Tuning a nanobody against bacterial MutT

A loop phenylalanine, set directly beside an arginine, marks the site where this nanobody meets its target, the bacterial protein MutT. Around it lie nonpolar side chains and charges of both signs. Every structure here is computed, and every verdict on binding is a prediction drawn from a modelled interface, not a measurement.

Target sequence: MPQGEAIVAVLLRADRLLVVRRGPTIARPGYWQPLSGRVEPGETQREALLREVREEVGLTVVPLAKVWESETDDGRFRLHWWTARADDGEVVPDPVEVAEARWITPAEFPALDPIFEGDLEFFDRILPSL

Starting nanobody: ELQLVESGGGLVQAGGSLTVSCAASGFTVSDNIMGWSRQAPGKERELVAAISKDGITAYADTVKGRFTISRDNAKNTLYLQMNSLKPEDTAMYYCAKYEYDFRIRTIYWGQGTQVTVSG

Co-folded model of the target and the binder:
């Protein structure tokens, strides 16, 4: 049973989405992922999305839709996947959380190393059906 | 019970120096990723410095070269030494403990200490 809720931000700019490489000092260092973050007590998922994106990469976004739910590999968190349109602003990586940020086409995601394997289902099955 | 108590804030002239401290209880500072964030009036809270379990440090570009994060494991205390202070460094400074459950972060915040840079 999940003990918490988190969002995954599918940030869109034209035909690309933002992925980040996790910093060397945090859990699961070096893994590539779309941004994710905890939904805090009293926060909606939309509010968490806006806050996490601003905190981690300094962007302002317009939430579009919740498109999928999954769980972390250990089952401790329910992940709520949201598409959002990113503004034209500069990415400003959080110095602890984000070692690198990159705008990729969806087809490039499986070639990143390492990745969370549970995220592959989004790119393989969910994203094409949107 | 987890507590983070900041202290050492105050009024300082531009160009001056100040050290803020964070006394931790309920956990061991050196077993955790720790950081300092600041929030200026009308602005979002921003991370300025962090230190990993292994002592690796990271800094925001706006403070790099001027600020130094450190810890004293015997006192279970986190520090931020701030040099060459500018009026734009005026903010409430918060101590933070970063906890990770797999890939998901939880941040525990202190109550903050005010730093005001005049001139």
């Amino acid at each position: 049973m999940p003990q918490g809720e988190a969002i995954v931000a599918v940030l869109l700019r034209a035909d690309r989405l933002l992925v980040v490489r996790r910093g060397p000092t945090i859990a699961r260092p070096g893994y590539w992922q779309p941004l994710s973050g905890r939904v805090e007590p009293g926060e909606t998922q939309r509010e968490a999305l806006l806050r996490e994106v601003r905190e981690e990469v300094g962007l302002t976004v317009v939430p579009l839709a919740k498109v999928w739910e999954s769980e972390t590999d250990d089952g401790r968190f329910r992940l709520h996947w949201w598409t959002a349109r990113a503004d034209d602003g500069e990415v400003v990586p959080d110095p602890v959380e984000v070692a690198e940020a990159r705008w990729i086409t969806p087809a490039e995601f499986p070639a990143l190393d390492p990745i969370f394997e549970g995220d592959l289902e989004f790119f393989d099955r969910i994203l094409p059906s949107l | 019970e987890l507590q983070l108590v900041e202290s050492g804030g105050g009024l300082v002239q531009a160009g001056g120096s100040l050290t803020v401290s964070c006394a931790a209880s309920g956990f061991t500072v050196s077993d955790n990723i720790m950081g300092w964030s600041r929030q200026a009036p009308g602005k979002e809270r921003e991370l300025v410095a962090a230190i990993s379990k292994d002592g690796i440090t990271a800094y925001a570009d706006t403070v790099k070269g001027r600020f130094t994060i450190s810890r004293d494991n015997a006192k279970n205390t986190l520090y931020l030494q701030m040099n060459s202070l500018k009026p734009e460094d005026t903010a409430m400074y918060y101590c933070a403990k970063y906890e990770y459950d797999f890939r998901i972060r939880t941040i525990y915040w202190g109550q903050g200490t005010q730093v005001t840079v005049s001139g």

Numbering runs sequentially along each chain, not by an antibody scheme. At the start, the binder's CDR3 loop supplies most contacts: its D101 and I104 both touch that phenylalanine, target F77, while its R103 and R105 pair with acidic residues. Binder I33, L47 and S52 rest on target I26, V96 and T25, respectively. Each variant is built on the best design so far, the parent, and its changes are carried forward only if it outranks that parent.

1. Y59L/R105Y makes predicted binding weaker. Binder Y59 only grazes target P95, but R105 forms salt bridges with target E52, E56 and E97, despite the like charge of nearby R51. Tyrosine cannot pair with these acids in the same way, which may explain why the variant has no reliable pose.

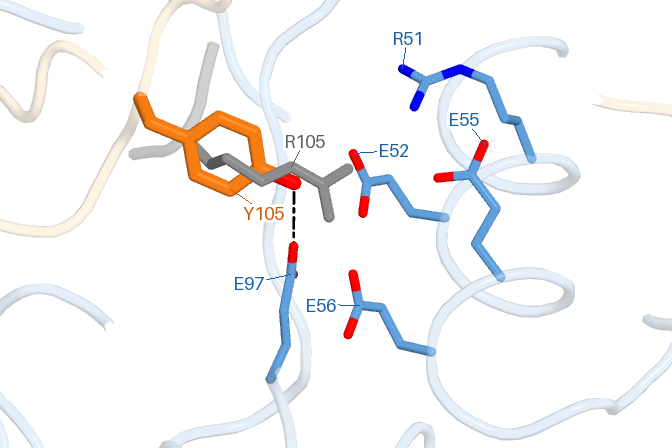
R105Y near target R51, E52, E56 and E97, with the old side chain in gray, the new one in orange and target residues in blue. These views use one predicted model apiece and draw its polar contacts as dashes; some don't hold up in repeat predictions, and the text doesn't count them.

2. Under R103L/I104D, the computed affinity moves sharply downward, and the binder cannot be placed with confidence. Leucine gives up the salt bridge from binder R103 to target D119. Aspartate puts a charge where binder I104 nestles against target A6, R38, F77 and L79, a largely nonpolar setting where shedding its water would probably be costly.

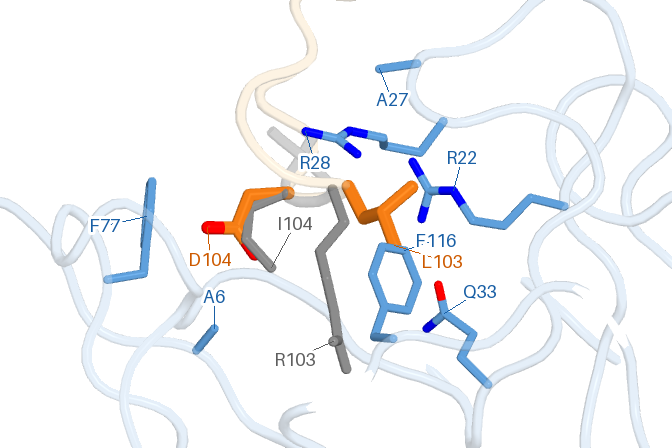
R103L/I104D laid onto the parent's pose, near target A6, R22, F77 and F116.

3. The S52N/R105K variant is predicted to gain affinity and becomes the parent. Binder N52 keeps the contact with target T25 and adds a hydrogen bond to the backbone of P24, while binder A50 now meets T25 too. K105 bridges to target E56 and E97, losing E52 but also the close approach to R51. The new bond, reduced repulsion or both could be responsible.

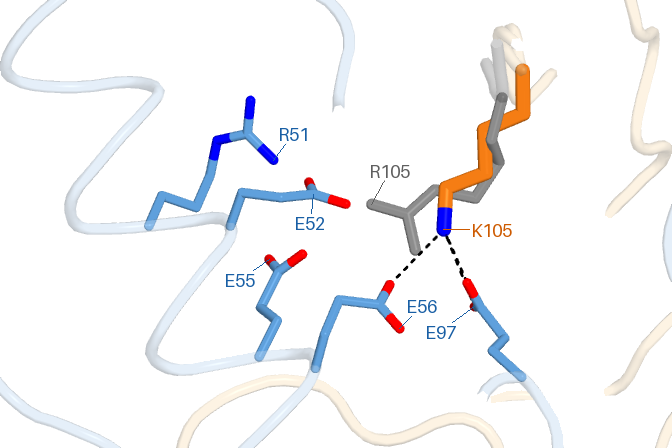
R105K beside target R51, E52, E56 and E97.

4. With K105Y/T106D, the binder is a much weaker predicted hit than the parent and has no dependable pose. Tyrosine removes the charge that pairs with target E56 and E97. Binder T106 only brushes target R38, and an aspartate there plausibly makes this stretch of the loop less welcome near the glutamates.

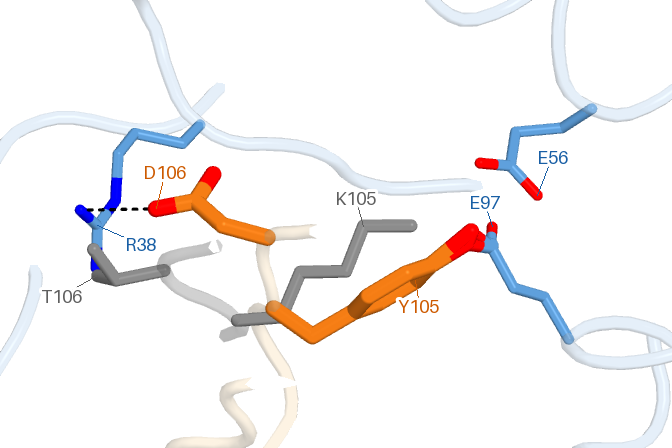
K105Y/T106D with target R38, E56 and E97.

5. The Y100V/D101V variant's modelled affinity is far lower than the parent's. Binder Y100 lies against target I26 and A27, while D101 touches target F77 and forms a salt bridge with R76. Short, branched valines may reach neither patch well, though the resulting pose is too uncertain to tell.

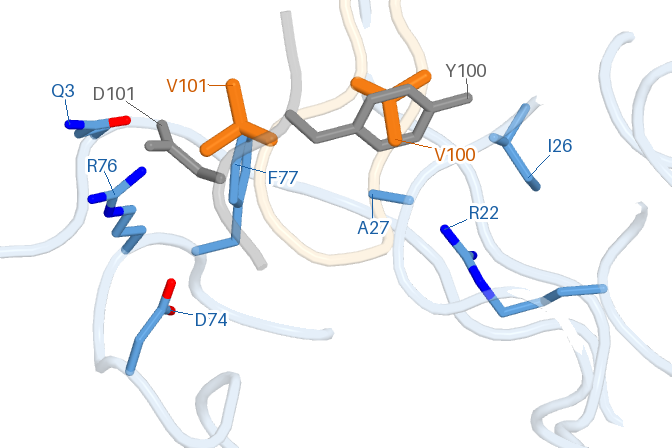
Y100V/D101V among target I26, A27, D74, R76 and F77.

6. R103M/K105Q makes predicted binding much weaker, leaving no credible placement. Both replacements are long but neutral, so the salt bridges to target D119, E56 and E97 cannot form. Length alone appears insufficient for this pair of positions.

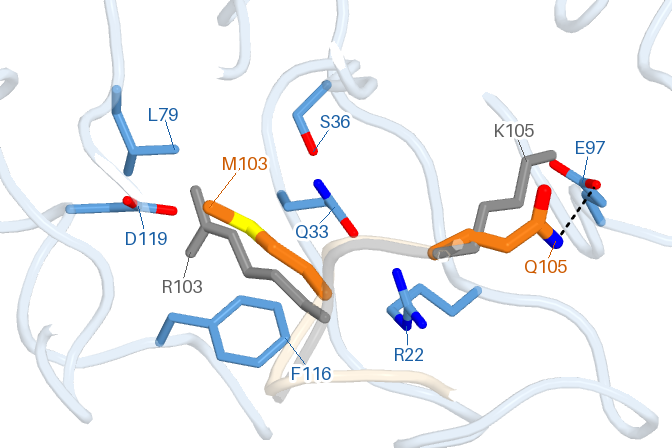
R103M/K105Q near target R22, E97, F116 and D119.

7. Under Y100F/D101G, the expected affinity falls steeply and the pose becomes uncertain. Phenylalanine keeps the ring that meets target I26 and A27 but drops the hydroxyl. Glycine removes the side chain facing target R76 and F77 and may loosen the loop. Either change could contribute.

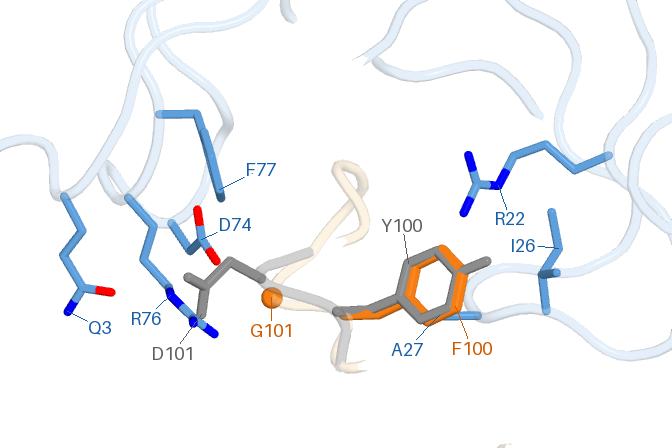
Y100F/D101G beside target I26, A27, R76 and F77.

8. The A50I/A58Q/T106Y variant is predicted to lose affinity. Binder Q58 adds hydrogen bonds to target T25 and the P95 backbone, Y106 leans on target R38 and F77, and position 50 trades target T25 for V96. However, binder N52 loses its bond to target P24, and binder L47 leaves target E97. New contacts may not repay the ones they displace.

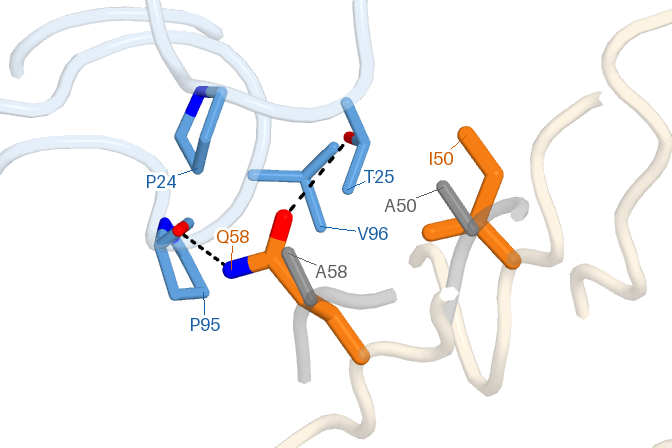
A50I/A58Q with target P24, T25, P95 and V96.

9. With T57Q/I104V, the binder is a weaker predicted hit. Position 57 hardly reaches target T25 in either form. Binder V104 still meets target A6, R38 and F77, but with one carbon fewer it probably fills the space less well. Binder A50 also loses touch with target T25.

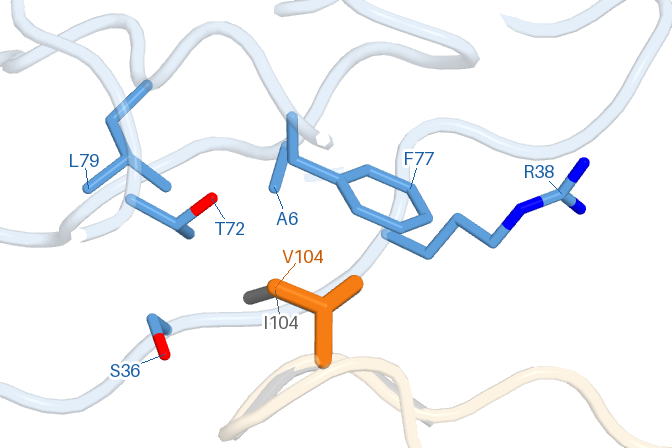
I104V among target A6, R38, F77 and L79.

10. The A50L/A58R/D101Y variant's computed affinity is far higher, making it the new parent. Binder Y101 stays against target R76 and F77, surrendering a salt bridge but escaping the like charge of D74, and its ring suits those cationic and aromatic neighbours. Binder L50 now spans target T25 and V96, and R58 extends from V96 to target P24 and T25. Binder I56 and F102 also pick up target P24 and T72, respectively. No single change can claim the gain.

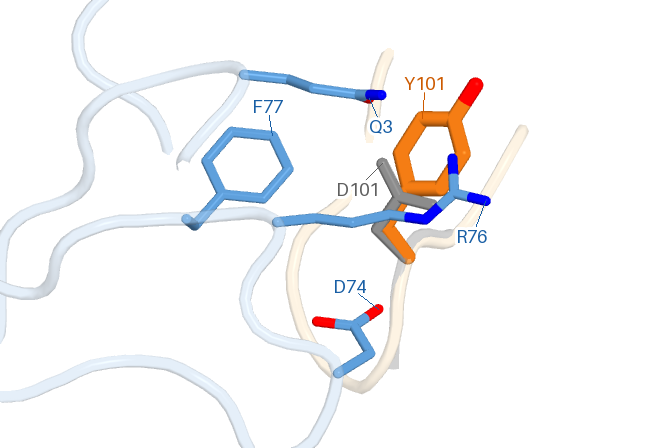
D101Y beside target D74, R76 and F77.

11. Y98G/Y100F/T106I makes modelled binding much weaker. Binder F100 retains target I26 and A27, I106 gains packing against target R38 and F77, and position 98 loses only a glancing touch on target E97. The contacts do not explain the drop. Perhaps glycine deprives CDR3 of internal support, or the Y100 hydroxyl matters.

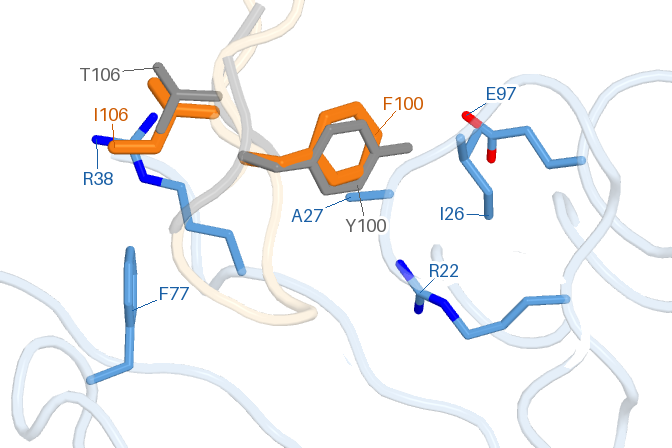
Y100F/T106I near target I26, A27, R38 and F77.

12. Under L50A/I56G/F102W, predicted affinity moves far downward, with no trustworthy pose. Shrinking binder L50 and I56 strips away side chains that cover target P24, T25 and V96. Tryptophan adds bulk where binder F102 meets target R28, T72, D73 and F116, so lost packing and crowding are both possible causes.

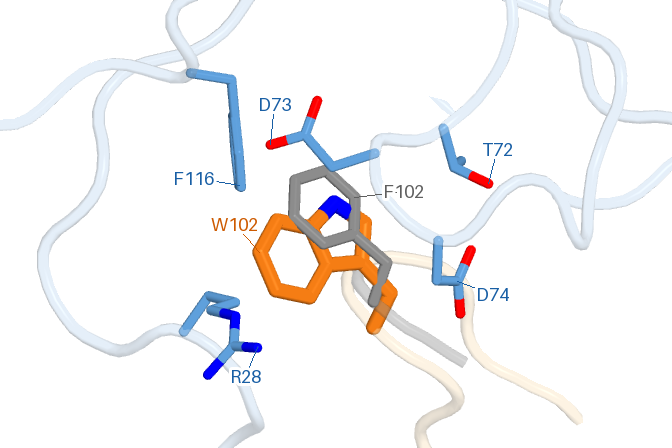
F102W among target R28, T72, D73 and F116.

13. The L50A/Y101H/F102G variant is expected to lose a great deal of affinity. Binder H101 remains on target R76 and F77 and hydrogen bonds to R76, but G102 merely skims the surface. Binder A50 lets go of target T25, N52 and I56 lose target P24, and L47 loses target E97. Despite small gains elsewhere, these scattered losses may add up.

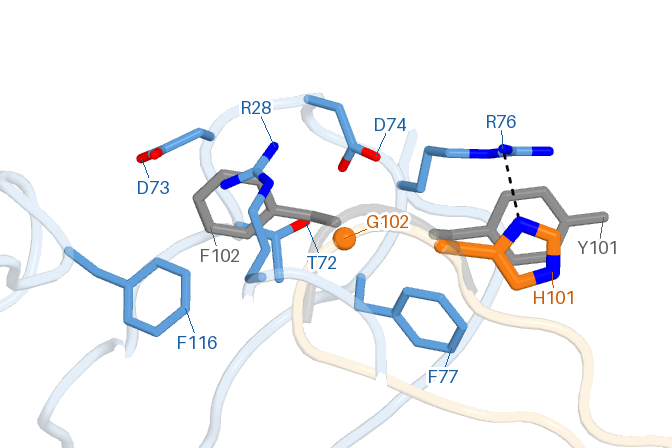
Y101H/F102G with target R28, R76, F77 and F116.

14. With Y100L/F102A/I104R, the binder is a far weaker predicted hit and finds no convincing placement. Two aromatic rings disappear from CDR3, and arginine replaces the isoleucine lying against target A6, R38 and F77. A long cation is probably a poor fit for a mostly nonpolar spot with its own positive charge.

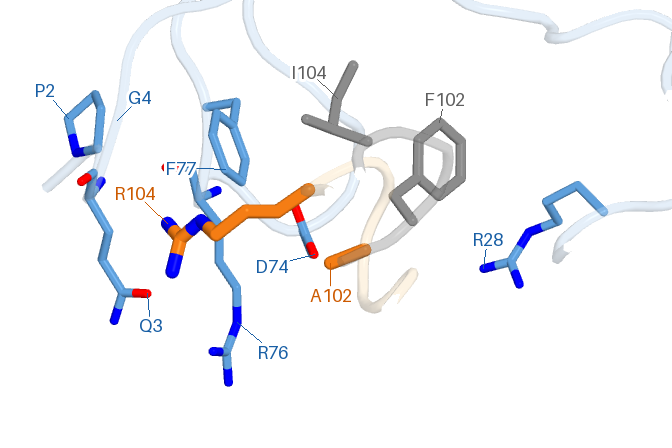
F102A/I104R laid onto the parent's pose, near target R28, D74, R76 and F77.

15. The L50V/R103G variant's computed affinity is far lower, and its pose is unresolved. Valine has less reach toward target T25 and V96. Glycine removes the side chain that lies on target F116 and pairs with D119, and its flexibility may unsettle the backbone hydrogen bond to target R22.

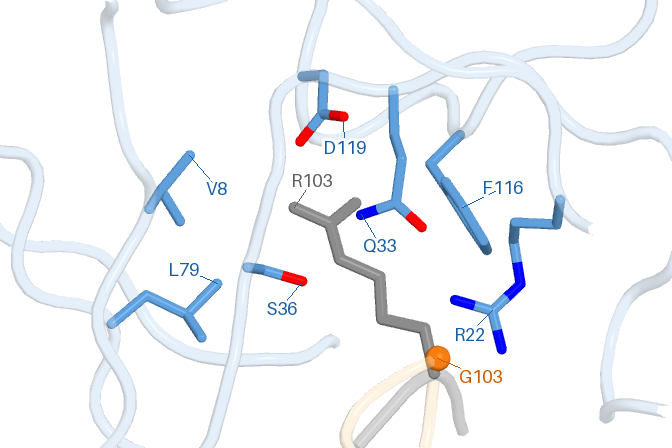
R103G near target R22, F116 and D119.

16. N52W/Y98R makes predicted binding much weaker, with no reliable pose. A bulky ring replaces the small amide bonded to the backbone of target P24, possibly crowding that loop. Binder Y98 only grazes target E97, and offering that acid an arginine does not rescue the variant.

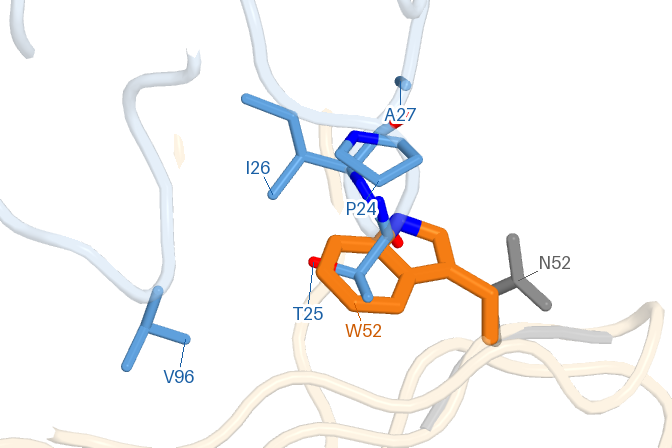
N52W laid onto the parent's pose, beside target P24, T25 and I26.

17. Under F102W/R103D, the modelled affinity moves downward. Binder W102 keeps target R28 and F116 but loses T72 and D73. Binder D103 preserves the backbone bond to target R22 and the contact with F116, but not the salt bridge to D119. The pose can therefore survive without that bridge, although its loss probably contributes to the decline.

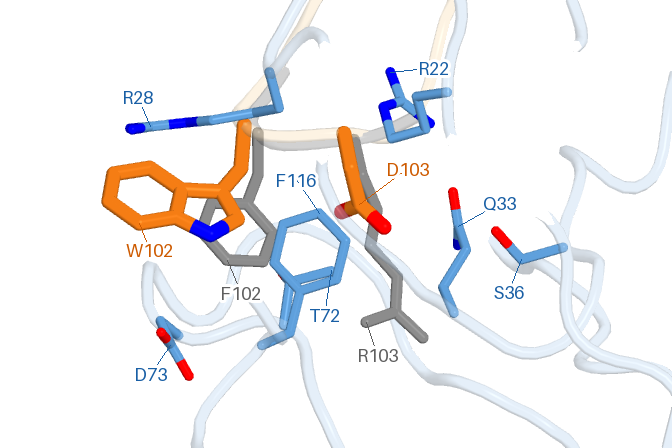
F102W/R103D among target R22, R28, T72, D73 and F116.

18. The K53P/F102G variant is predicted to gain affinity and replaces the parent. Binder position 53 has no lasting target contact before or after, and G102 exchanges the ring's packing for faint touches on target R22, A27 and R28. The contacts do not account for the gain. Proline may stiffen CDR2, or glycine may relax CDR3. Since variant 13 also carries F102G, its loss may owe more to L50A/Y101H.

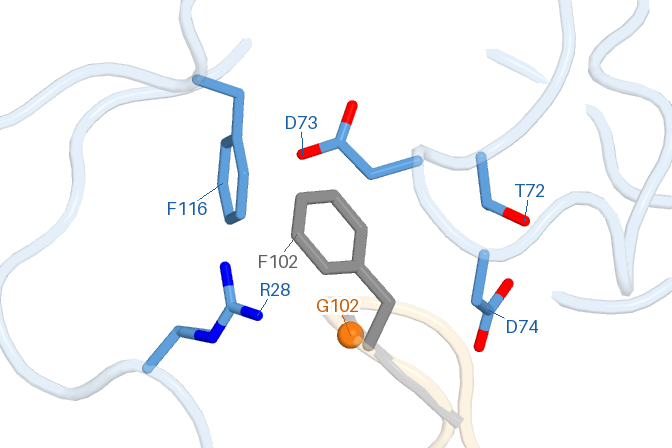
F102G beside target R28, T72, D73 and F116.

Variant 18 is the best design overall. It carries A50L/S52N/K53P/A58R/D101Y/F102G/R105K, has a confidently modelled interface, and is predicted to bind far better than the starting nanobody.

Final sequence: ELQLVESGGGLVQAGGSLTVSCAASGFTVSDNIMGWSRQAPGKERELVALINPDGITRYADTVKGRFTISRDNAKNTLYLQMNSLKPEDTAMYYCAKYEYYGRIKTIYWGQGTQVTVSG

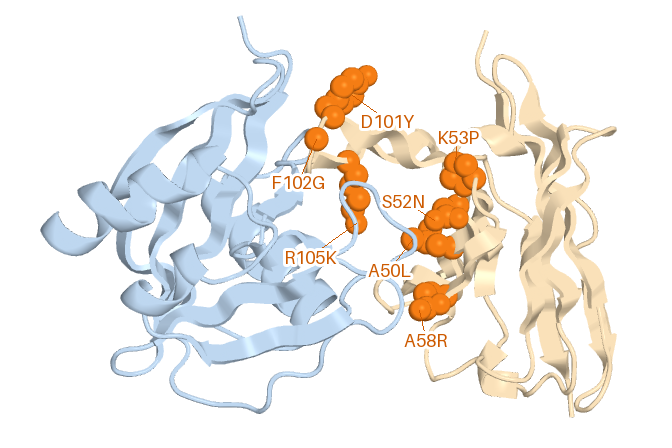
The final complex, with the target in pale blue, the binder in pale orange and side chains that differ from the start as orange spheres.

Against this target, the predictions favor a CDR3 with a nonpolar residue between two positive charges. Binder I104 fills the space by target A6, R38, F77 and L79, while R103 pairs with target D119 and K105 with target E56 and E97. They also favor tyrosines at binder 100, against target I26 and A27, and at 101, against target R76 and F77. Position 102 needs no ring, at least alongside P53.

In CDR2, the favored arrangement has binder L50, I56 and R58 covering target P24, T25 and V96, with a small hydrogen-bonding asparagine at 52. Binder I33, E44, L47 and D61 complete the interface, E44 through a salt bridge to target R54. The predictions disfavor variants that remove the positive charge at 103 or 105, shrink or charge 104, replace Y100, trim L50 or put a bulky ring at 52. Because every variant combines changes, these preferences are inferences from patterns across the series.